The target is the beta subunit of 2-oxoglutarate ferredoxin oxidoreductase from the Terrabacteria group, possibly just one domain of it: MDNVIDFIAKKKEREERQRAQDLEYYVACHCKLHQPENIDALVDRKVLEMKDHTLFLGFLSILKDEEIEPLEIFQDVFTFEPARFEMDYNMKWWSVVQLAFTFLSILKENEPHTYADFLGLSE

The starting design is a 65-residue minibinder: SNIFFDRLSKVLVRKIREASEAGDHAFADHVTALTELLIERFPDFFTPENLKAMREAVEEYKASQ

Structure prediction before any mutation:
Amino acid sequence: MDNVIDFIAKKKEREERQRAQDLEYYVACHCKLHQPENIDALVDRKVLEMKDHTLFLGFLSILKDEEIEPLEIFQDVFTFEPARFEMDYNMKWWSVVQLAFTFLSILKENEPHTYADFLGLSE
Amino acid sequence: SNIFFDRLSKVLVRKIREASEAGDHAFADHVTALTELLIERFPDFFTPENLKAMREAVEEYKASQ
Repeated sequence: MDNVIDFIAKKKEREERQRAQDLEYYVACHCKLHQPENIDALVDRKVLEMKDHTLFLGFLSILKDEEIEPLEIFQDVFTFEPARFEMDYNMKWWSVVQLAFTFLSILKENEPHTYADFLGLSE
Repeated sequence: SNIFFDRLSKVLVRKIREASEAGDHAFADHVTALTELLIERFPDFFTPENLKAMREAVEEYKASQ
């Protein structure tokens, strides 16, 4: 019988199941999040609804206007062991990972130089 | 450490109030919706004090509409 990924689903709960699979997938992939190319590949798999995308574009604009730099916490969330991150930041590791991928997805589309600098891909 | 989220919460509260006072309802609506999304999906990013301020600013703006 299947399987770690087999969730109880109704048609309107398939999106909740996909989010749960994404959580389990990101946790299972933690050891691979130290590699920029793995982060980049996971950013390509992130899907935003149009409403959320528009809201997070405004988020990016507000951060730029206020000169708030989020990159340190997002680098630490990918670099630290999850337990260490939660101890140091007093925040749920998974929640910050979800925000970081949402932010990176928007950066990749709208500020590709900043995105590349974050991942260490620029030359 | 968590200065990013502390600053973010204060910026969001201020932007809602400033936009509301300026009559910029398109921007105030946008920032309010973003603030609500962060409260709903990411409440553990913010201290209880910051969450309270964020909720108050949202409710204050909605009551004015």

The site is a largely helical, hydrophobic surface with charged residues at its edges. The binder's first helix lays Phe4, Phe5 and Leu8 against a target patch that includes Phe59, Leu63, Ile68, Met91 and Leu99, while its Arg7, Arg14 and Lys15 gather around target Glu66. The second helix runs along target Leu55, Phe56 and Phe59, and the loop after it reaches target Lys92, Ser95 and Leu99. All structures and binding outcomes here are computational estimates, and none has been measured.

Each trial modifies the current lead, the best design so far. Trial 1 changes Asn2 to Tyr and Arg14 to Lys in the starting design, and predicted affinity is lower. Asn2 normally rests against target Met91, and Arg14 forms a salt bridge with target Glu66. The variant cannot be placed reliably, so its contacts are unknown. Tyrosine may be too bulky, or lysine may reach the glutamate less well despite keeping the charge.

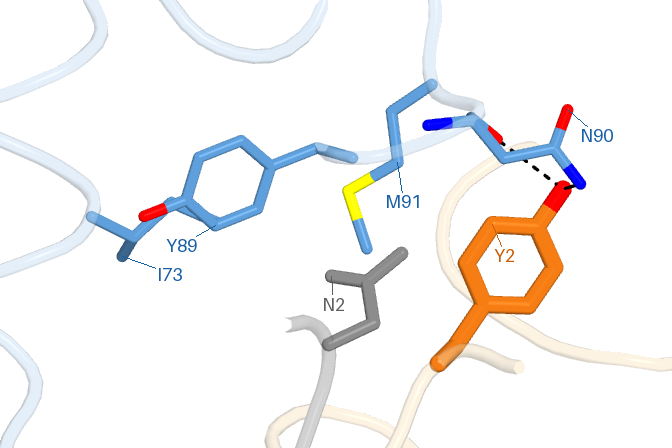
Asn2 to Tyr, with the old side chain in gray, the new one in orange, and target Ile73, Tyr89, Asn90 and Met91 in blue. The close-ups each come from a single predicted structure, whose polar contacts are dashed; a bond that most other predictions lack is treated as absent in the text.

Trial 2, Phe5 to Tyr with Arg7 to Ile, is predicted to diminish binding. Phe5 lies against target Met91 and Leu99, a greasy setting that may not suit an added hydroxyl. Arg7 hydrogen-bonds to the backbone of target Glu66, which an isoleucine side chain cannot do. Both explanations are tentative because the new binding geometry is uncertain.

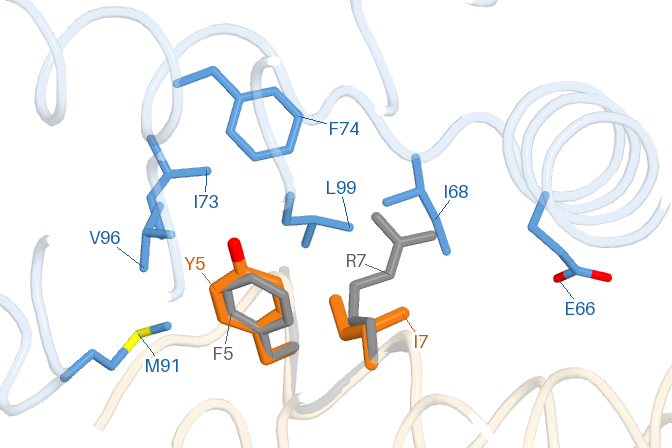
Arg7 to Ile and Phe5 to Tyr, overlaid on the earlier pose near target Glu66, Ile68, Met91 and Leu99.

In trial 3, His25 to Asp and Phe42 to Asp are predicted to boost binding greatly. Position 25, in the second helix, has no lasting contact with the target before or after. In the loop, Phe42 leaned on target Leu99, whereas Asp42 sits against target Ser95 and hydrogen-bonds to it. Binder Phe4, Leu37 and Leu38 gain contacts with target Phe59, Met50 and Leu99, respectively, while binder Asp44 leaves target Lys92.

A small polar residue at 42 plausibly suits the serine and lets the helices settle closer, although the two mutations are not tested separately. Both carry forward into the new lead.

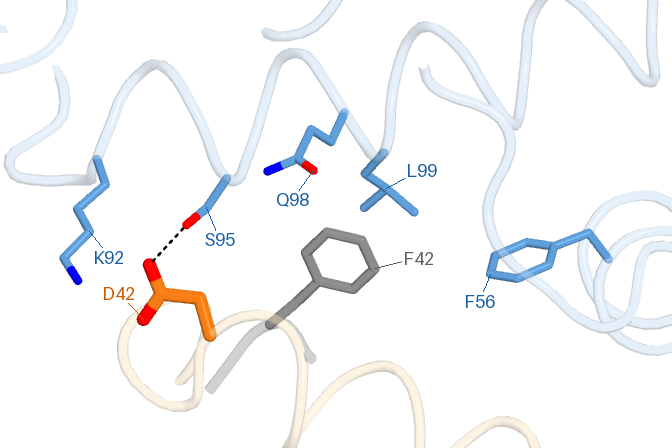
Phe42 to Asp among target Phe56, Lys92, Ser95, Gln98 and Leu99.

Trial 4 combines Leu37 to Phe with Asp42 to Phe, and computed binding goes down sharply. Position 42 regains target Leu99 but gives up the hydrogen bond to target Ser95. Phe37 keeps target Met50 and trades target Phe56 for Leu55, while binder Ala33, Leu34 and Leu38 all lose hydrophobic contacts. The rings may be keeping the second helix from seating properly.

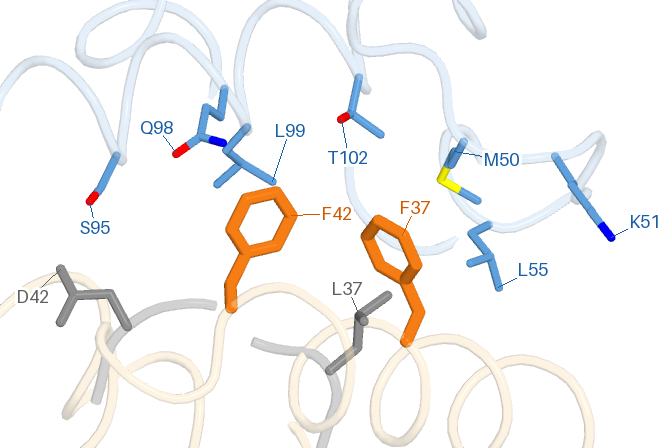
Leu37 to Phe and Asp42 to Phe, with target Met50, Leu55, Ser95 and Leu99.

Arg7 to Lys and His30 to Phe, in trial 5, are strongly disfavored by the calculation. In the current lead, Arg7 hydrogen-bonds to the target backbone at Glu66, and His30, in the second helix, does so at target Leu55. No dependable arrangement emerges for the variant. Lysine is shorter than arginine and a phenyl ring has no hydrogen-bonding group, so either link could suffer.

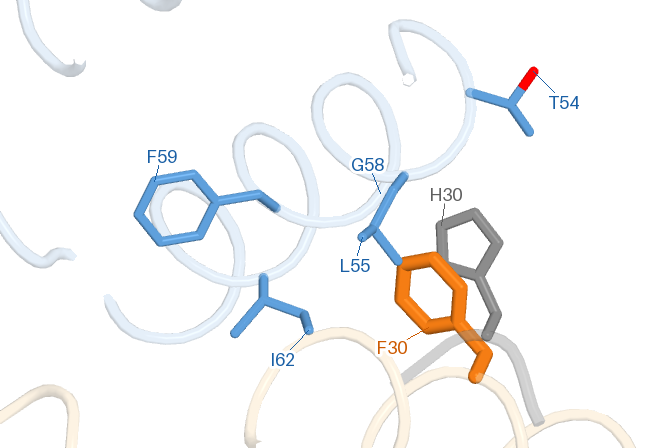
His30 to Phe beside target Thr54, Leu55, Gly58, Phe59 and Ile62.

Trial 6 makes Ile3 to Pro and Phe45 to Asn, and predicted affinity is much lower. Ile3 has no consistent partner on the target, but proline restricts the backbone and could disturb the start of the first helix. The other mutation removes a loop ring that covers target Ser95, Val96 and Leu99. With no trustworthy model of the complex, the contacts cannot show which matters more.

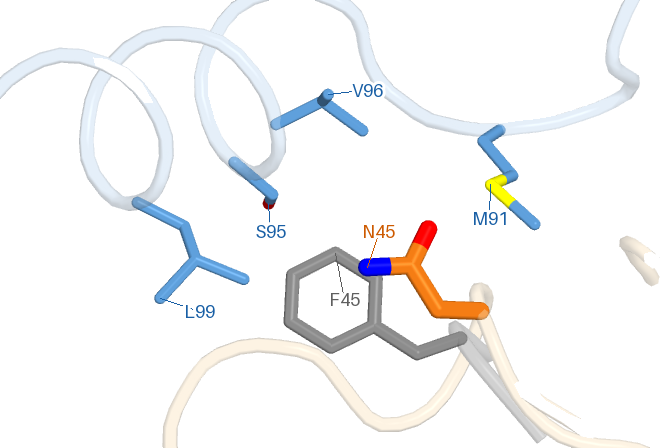
Phe45 to Asn, superimposed on the earlier pose with target Met91, Ser95, Val96 and Leu99.

Trial 7 pairs His30 to Phe with Arg41 to Lys and is predicted to be highly deleterious. Phe30 still touches target Leu55 and Gly58 but lacks the backbone hydrogen bond. Lys41, at the end of the second helix, preserves the arginine's contact with target Met50 and its hydrogen bond to target Gln98. Elsewhere, binder Phe4 parts from target Phe59 and binder Leu38 from target Leu99. The missing bond and looser packing may together account for the drop.

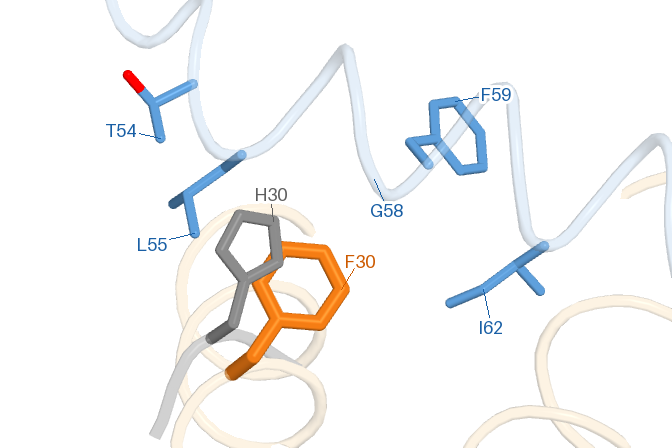
His30 to Phe, shown with target Leu55, Gly58 and their neighbors.

With His30 to Gln and Phe45 to Leu in trial 8, computed binding falls steeply. Glutamine is polar but may not reproduce the histidine ring's fit against target Leu55 and Gly58. Leucine is hydrophobic but offers a different shape to target Ser95, Val96 and Leu99. The variant's position on the target is unresolved.

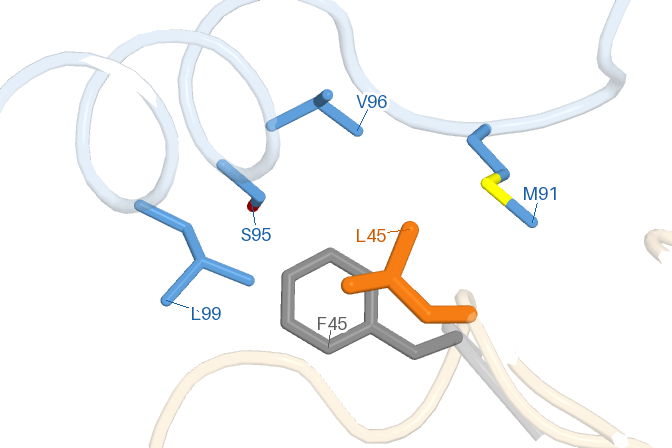
Phe45 to Leu, laid over the earlier pose beside target Ser95, Val96 and Leu99.

Trial 9 introduces Val11 to Arg and Leu37 to Tyr, which are predicted to diminish binding greatly. Val11 touches target Glu66, so an arginine might seem attractive, but binder Arg7, Arg14 and Lys15 already surround that residue. Tyrosine may also be too large for the space Leu37 fills against target Met50 and Phe56. Crowding is only a guess, as the calculation settles on no clear placement.

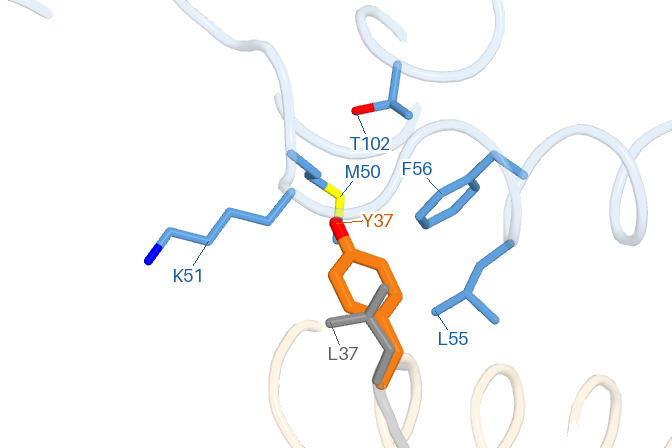
Leu37 to Tyr, overlaid on the earlier pose near target Met50, Leu55 and Phe56.

In trial 10, Leu34 to Phe and Phe45 to Leu leave predicted affinity far lower. Leu34 sits in the middle of the second helix's binding face, against target Phe56 and Phe59, where a rigid ring might not fit. The new contacts cannot be read reliably, and Leu45, shared with trial 8, may also contribute.

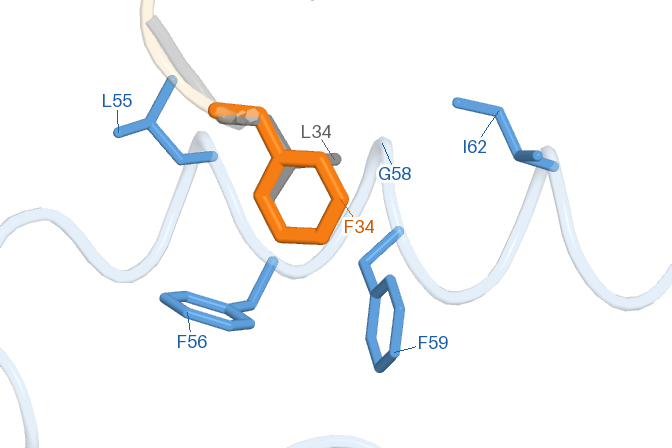
Leu34 to Phe, superimposed on the earlier pose among target Leu55, Phe56, Phe59 and Ile62.

Trial 11, Phe5 to Val with Arg14 to Pro, is heavily disfavored by the calculation. Valine is probably too short to span target Ile73, Met91 and Leu99 as Phe5 does in the current lead. Proline removes the charge that pairs with target Glu66 and is likely to distort the first helix. No convincing bound structure results.

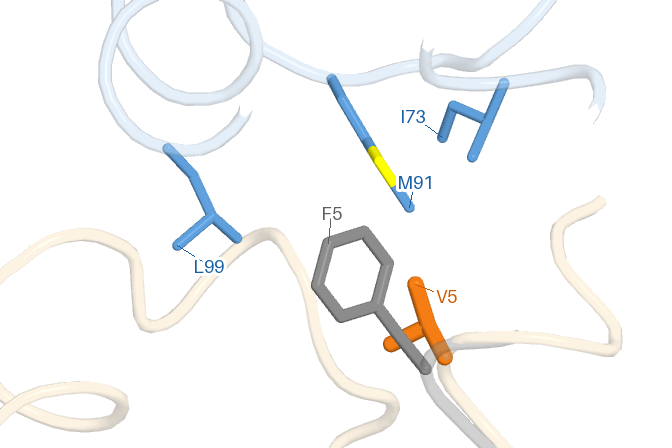
Phe5 to Val, placed on the earlier pose with target Ile73, Met91 and Leu99.

Trial 12 changes Leu8 to Ile and Phe45 to Asn, and computed binding goes up substantially. In the first helix, Ile8 keeps the leucine's contact with target Phe59 and adds target Leu63. Asn45 exchanges the ring's hydrophobic contacts for a hydrogen bond to target Ser95. Binder Phe27 now meets target Ile62, and binder Leu34 and Leu37 reach target Leu55. In return, binder Phe4 loses target Phe59 and Leu63, and binder Phe5 loses target Ile73.

Both mutations join the current lead. The same Phe45 to Asn appears in trial 6 with the opposite outcome, so its partner matters: Pro3 may do the damage there, Ile8 may supply the gain here, or both.

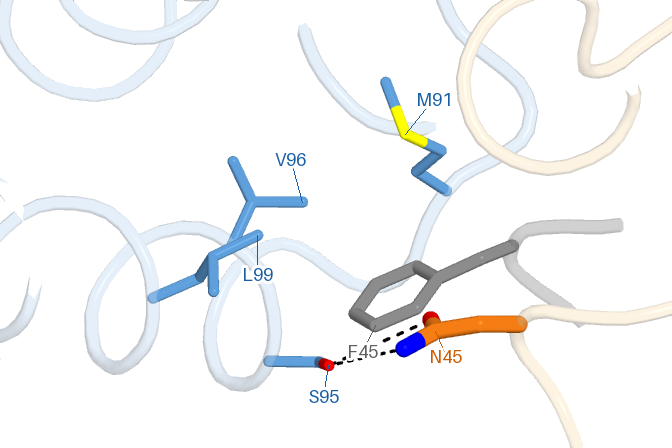
Phe45 to Asn next to target Met91, Ser95, Val96 and Leu99.

Phe4 to Ile and Leu34 to Lys make up trial 13, which is predicted to be very deleterious. Phe4 nestles among target Ile68, Pro70 and Ile73, a surface that isoleucine may cover less fully. Leu34 now lies against target Leu55 and Phe59, where lysine would probably bury an unpaired charge. The modelled complex is too uncertain to confirm either idea.

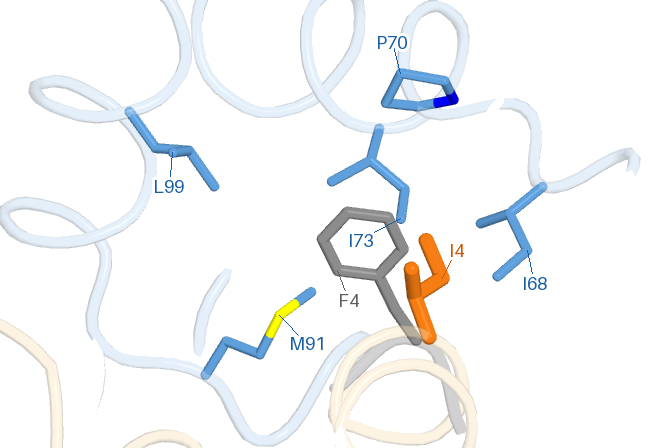
Phe4 to Ile, overlaid on the earlier pose near target Ile68, Pro70 and Ile73.

Trial 14 tests His30 to Gln with Phe46 to Trp, and predicted affinity drops a long way. Where His30 rests against target Leu55, Gln30 only grazes it. Loop position 46 makes no persistent target contact with either ring. The binder shifts on the target, and its Asn45 gains a hydrogen bond to the backbone of target Lys92. Weaker packing at 30, or an indirect effect of the larger tryptophan, could lie behind the loss.

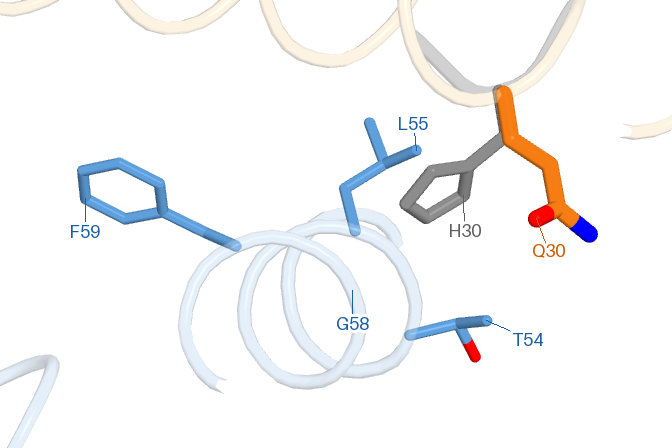
His30 to Gln beside target Thr54, Leu55, Gly58 and Phe59.

In trial 15, Arg41 to Tyr and Asn45 to Ser are predicted to diminish binding markedly. In the current lead, Arg41 lies along target Phe56 and hydrogen-bonds to target Thr102, while Asn45 bonds to target Ser95. Both replacements can form hydrogen bonds, but perhaps not at the same distances and angles. Their contacts remain undetermined.

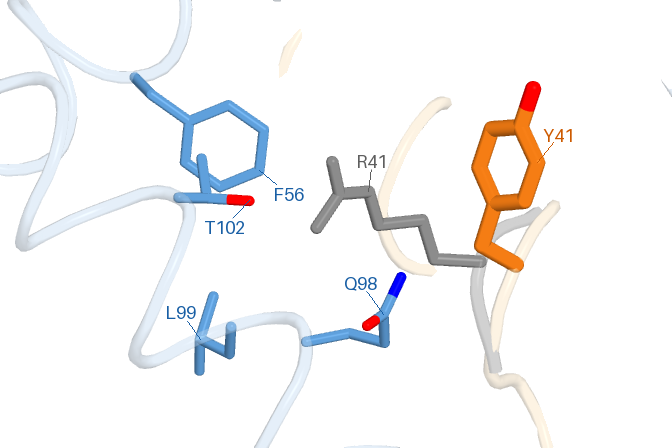
Arg41 to Tyr, superimposed on the earlier pose with target Phe56, Gln98, Leu99 and Thr102.

Trial 16 brings Ala33 to Thr and Arg41 to Ala, and computed binding is much weaker. Ala33 sits against target Leu55, and threonine is both bulkier and less comfortable in a helix. Alanine at 41 has neither the length nor the polar tip that arginine presents to target Phe56 and Thr102. Either could matter, though the variant has no credible bound model to inspect.

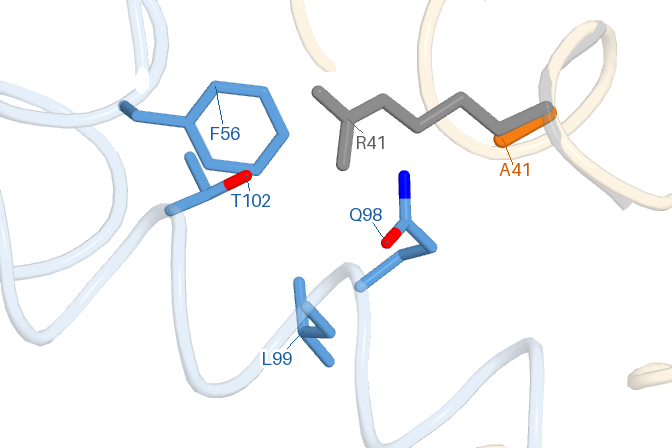
Arg41 to Ala, laid over the earlier pose near target Phe56, Gln98, Leu99 and Thr102.

Trial 17, His30 to Ile with Asn45 to His, is strongly disfavored by the calculation. A branched isoleucine may fit target Leu55 less well than the flat histidine does, and a ring at 45 may miss the hydrogen bond to target Ser95. How this variant would sit on the target is unclear.

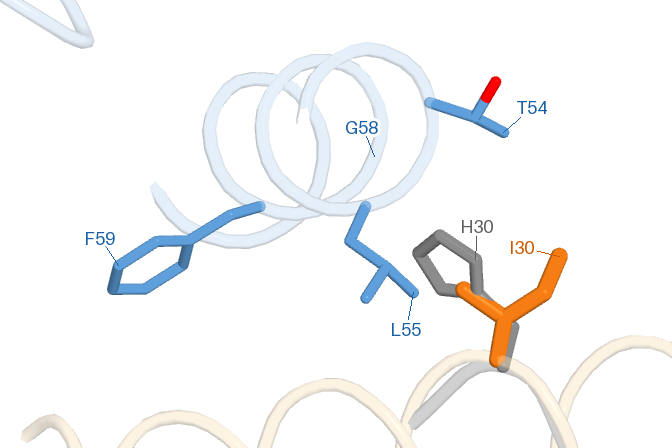
His30 to Ile, overlaid on the earlier pose beside target Thr54, Leu55, Gly58 and Phe59.

The best design overall comes from trial 12. It carries Leu8 to Ile, His25 to Asp, Phe42 to Asp and Phe45 to Asn, its interface is modelled with confidence, and its predicted affinity is far higher than that of the start.

Its sequence is: SNIFFDRISKVLVRKIREASEAGDDAFADHVTALTELLIERDPDNFTPENLKAMREAVEEYKASQ

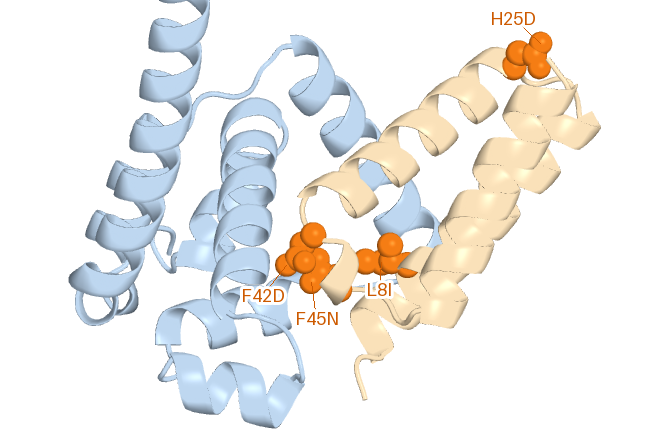
The whole final complex, with the target in pale blue, the binder in pale orange and the side chains that differ from the start as orange spheres.

For this target, the predictions favor a closely fitted hydrophobic center with polar residues around it. Because the mutations come in pairs, the preference at any single position is an inference. On the binder's first helix, the favored pattern has phenylalanines at 4 and 5, isoleucine at 8 against target Phe59 and Leu63, and Arg7, Arg14 and Lys15 around target Glu66, with a compact valine at 11. On the second, it has His30 and a small Ala33 against target Leu55, leucines at 34, 37 and 38 over target Leu55, Phe56 and Phe59, and a long Arg41 reaching target Thr102. In the loop, short polar side chains are favored: Asp42 and Asn45 hydrogen-bond to target Ser95, and Asp42 and Asp44 form salt bridges with target Lys92.

The predictions argue against aromatic rings at binder positions 34, 37 and 42, a charge at 34, smaller side chains at 4 and 5, and proline in the first helix. They also disfavor every variant tried that replaces Arg7, Arg14, His30 or Arg41, even when the substitute looks chemically similar.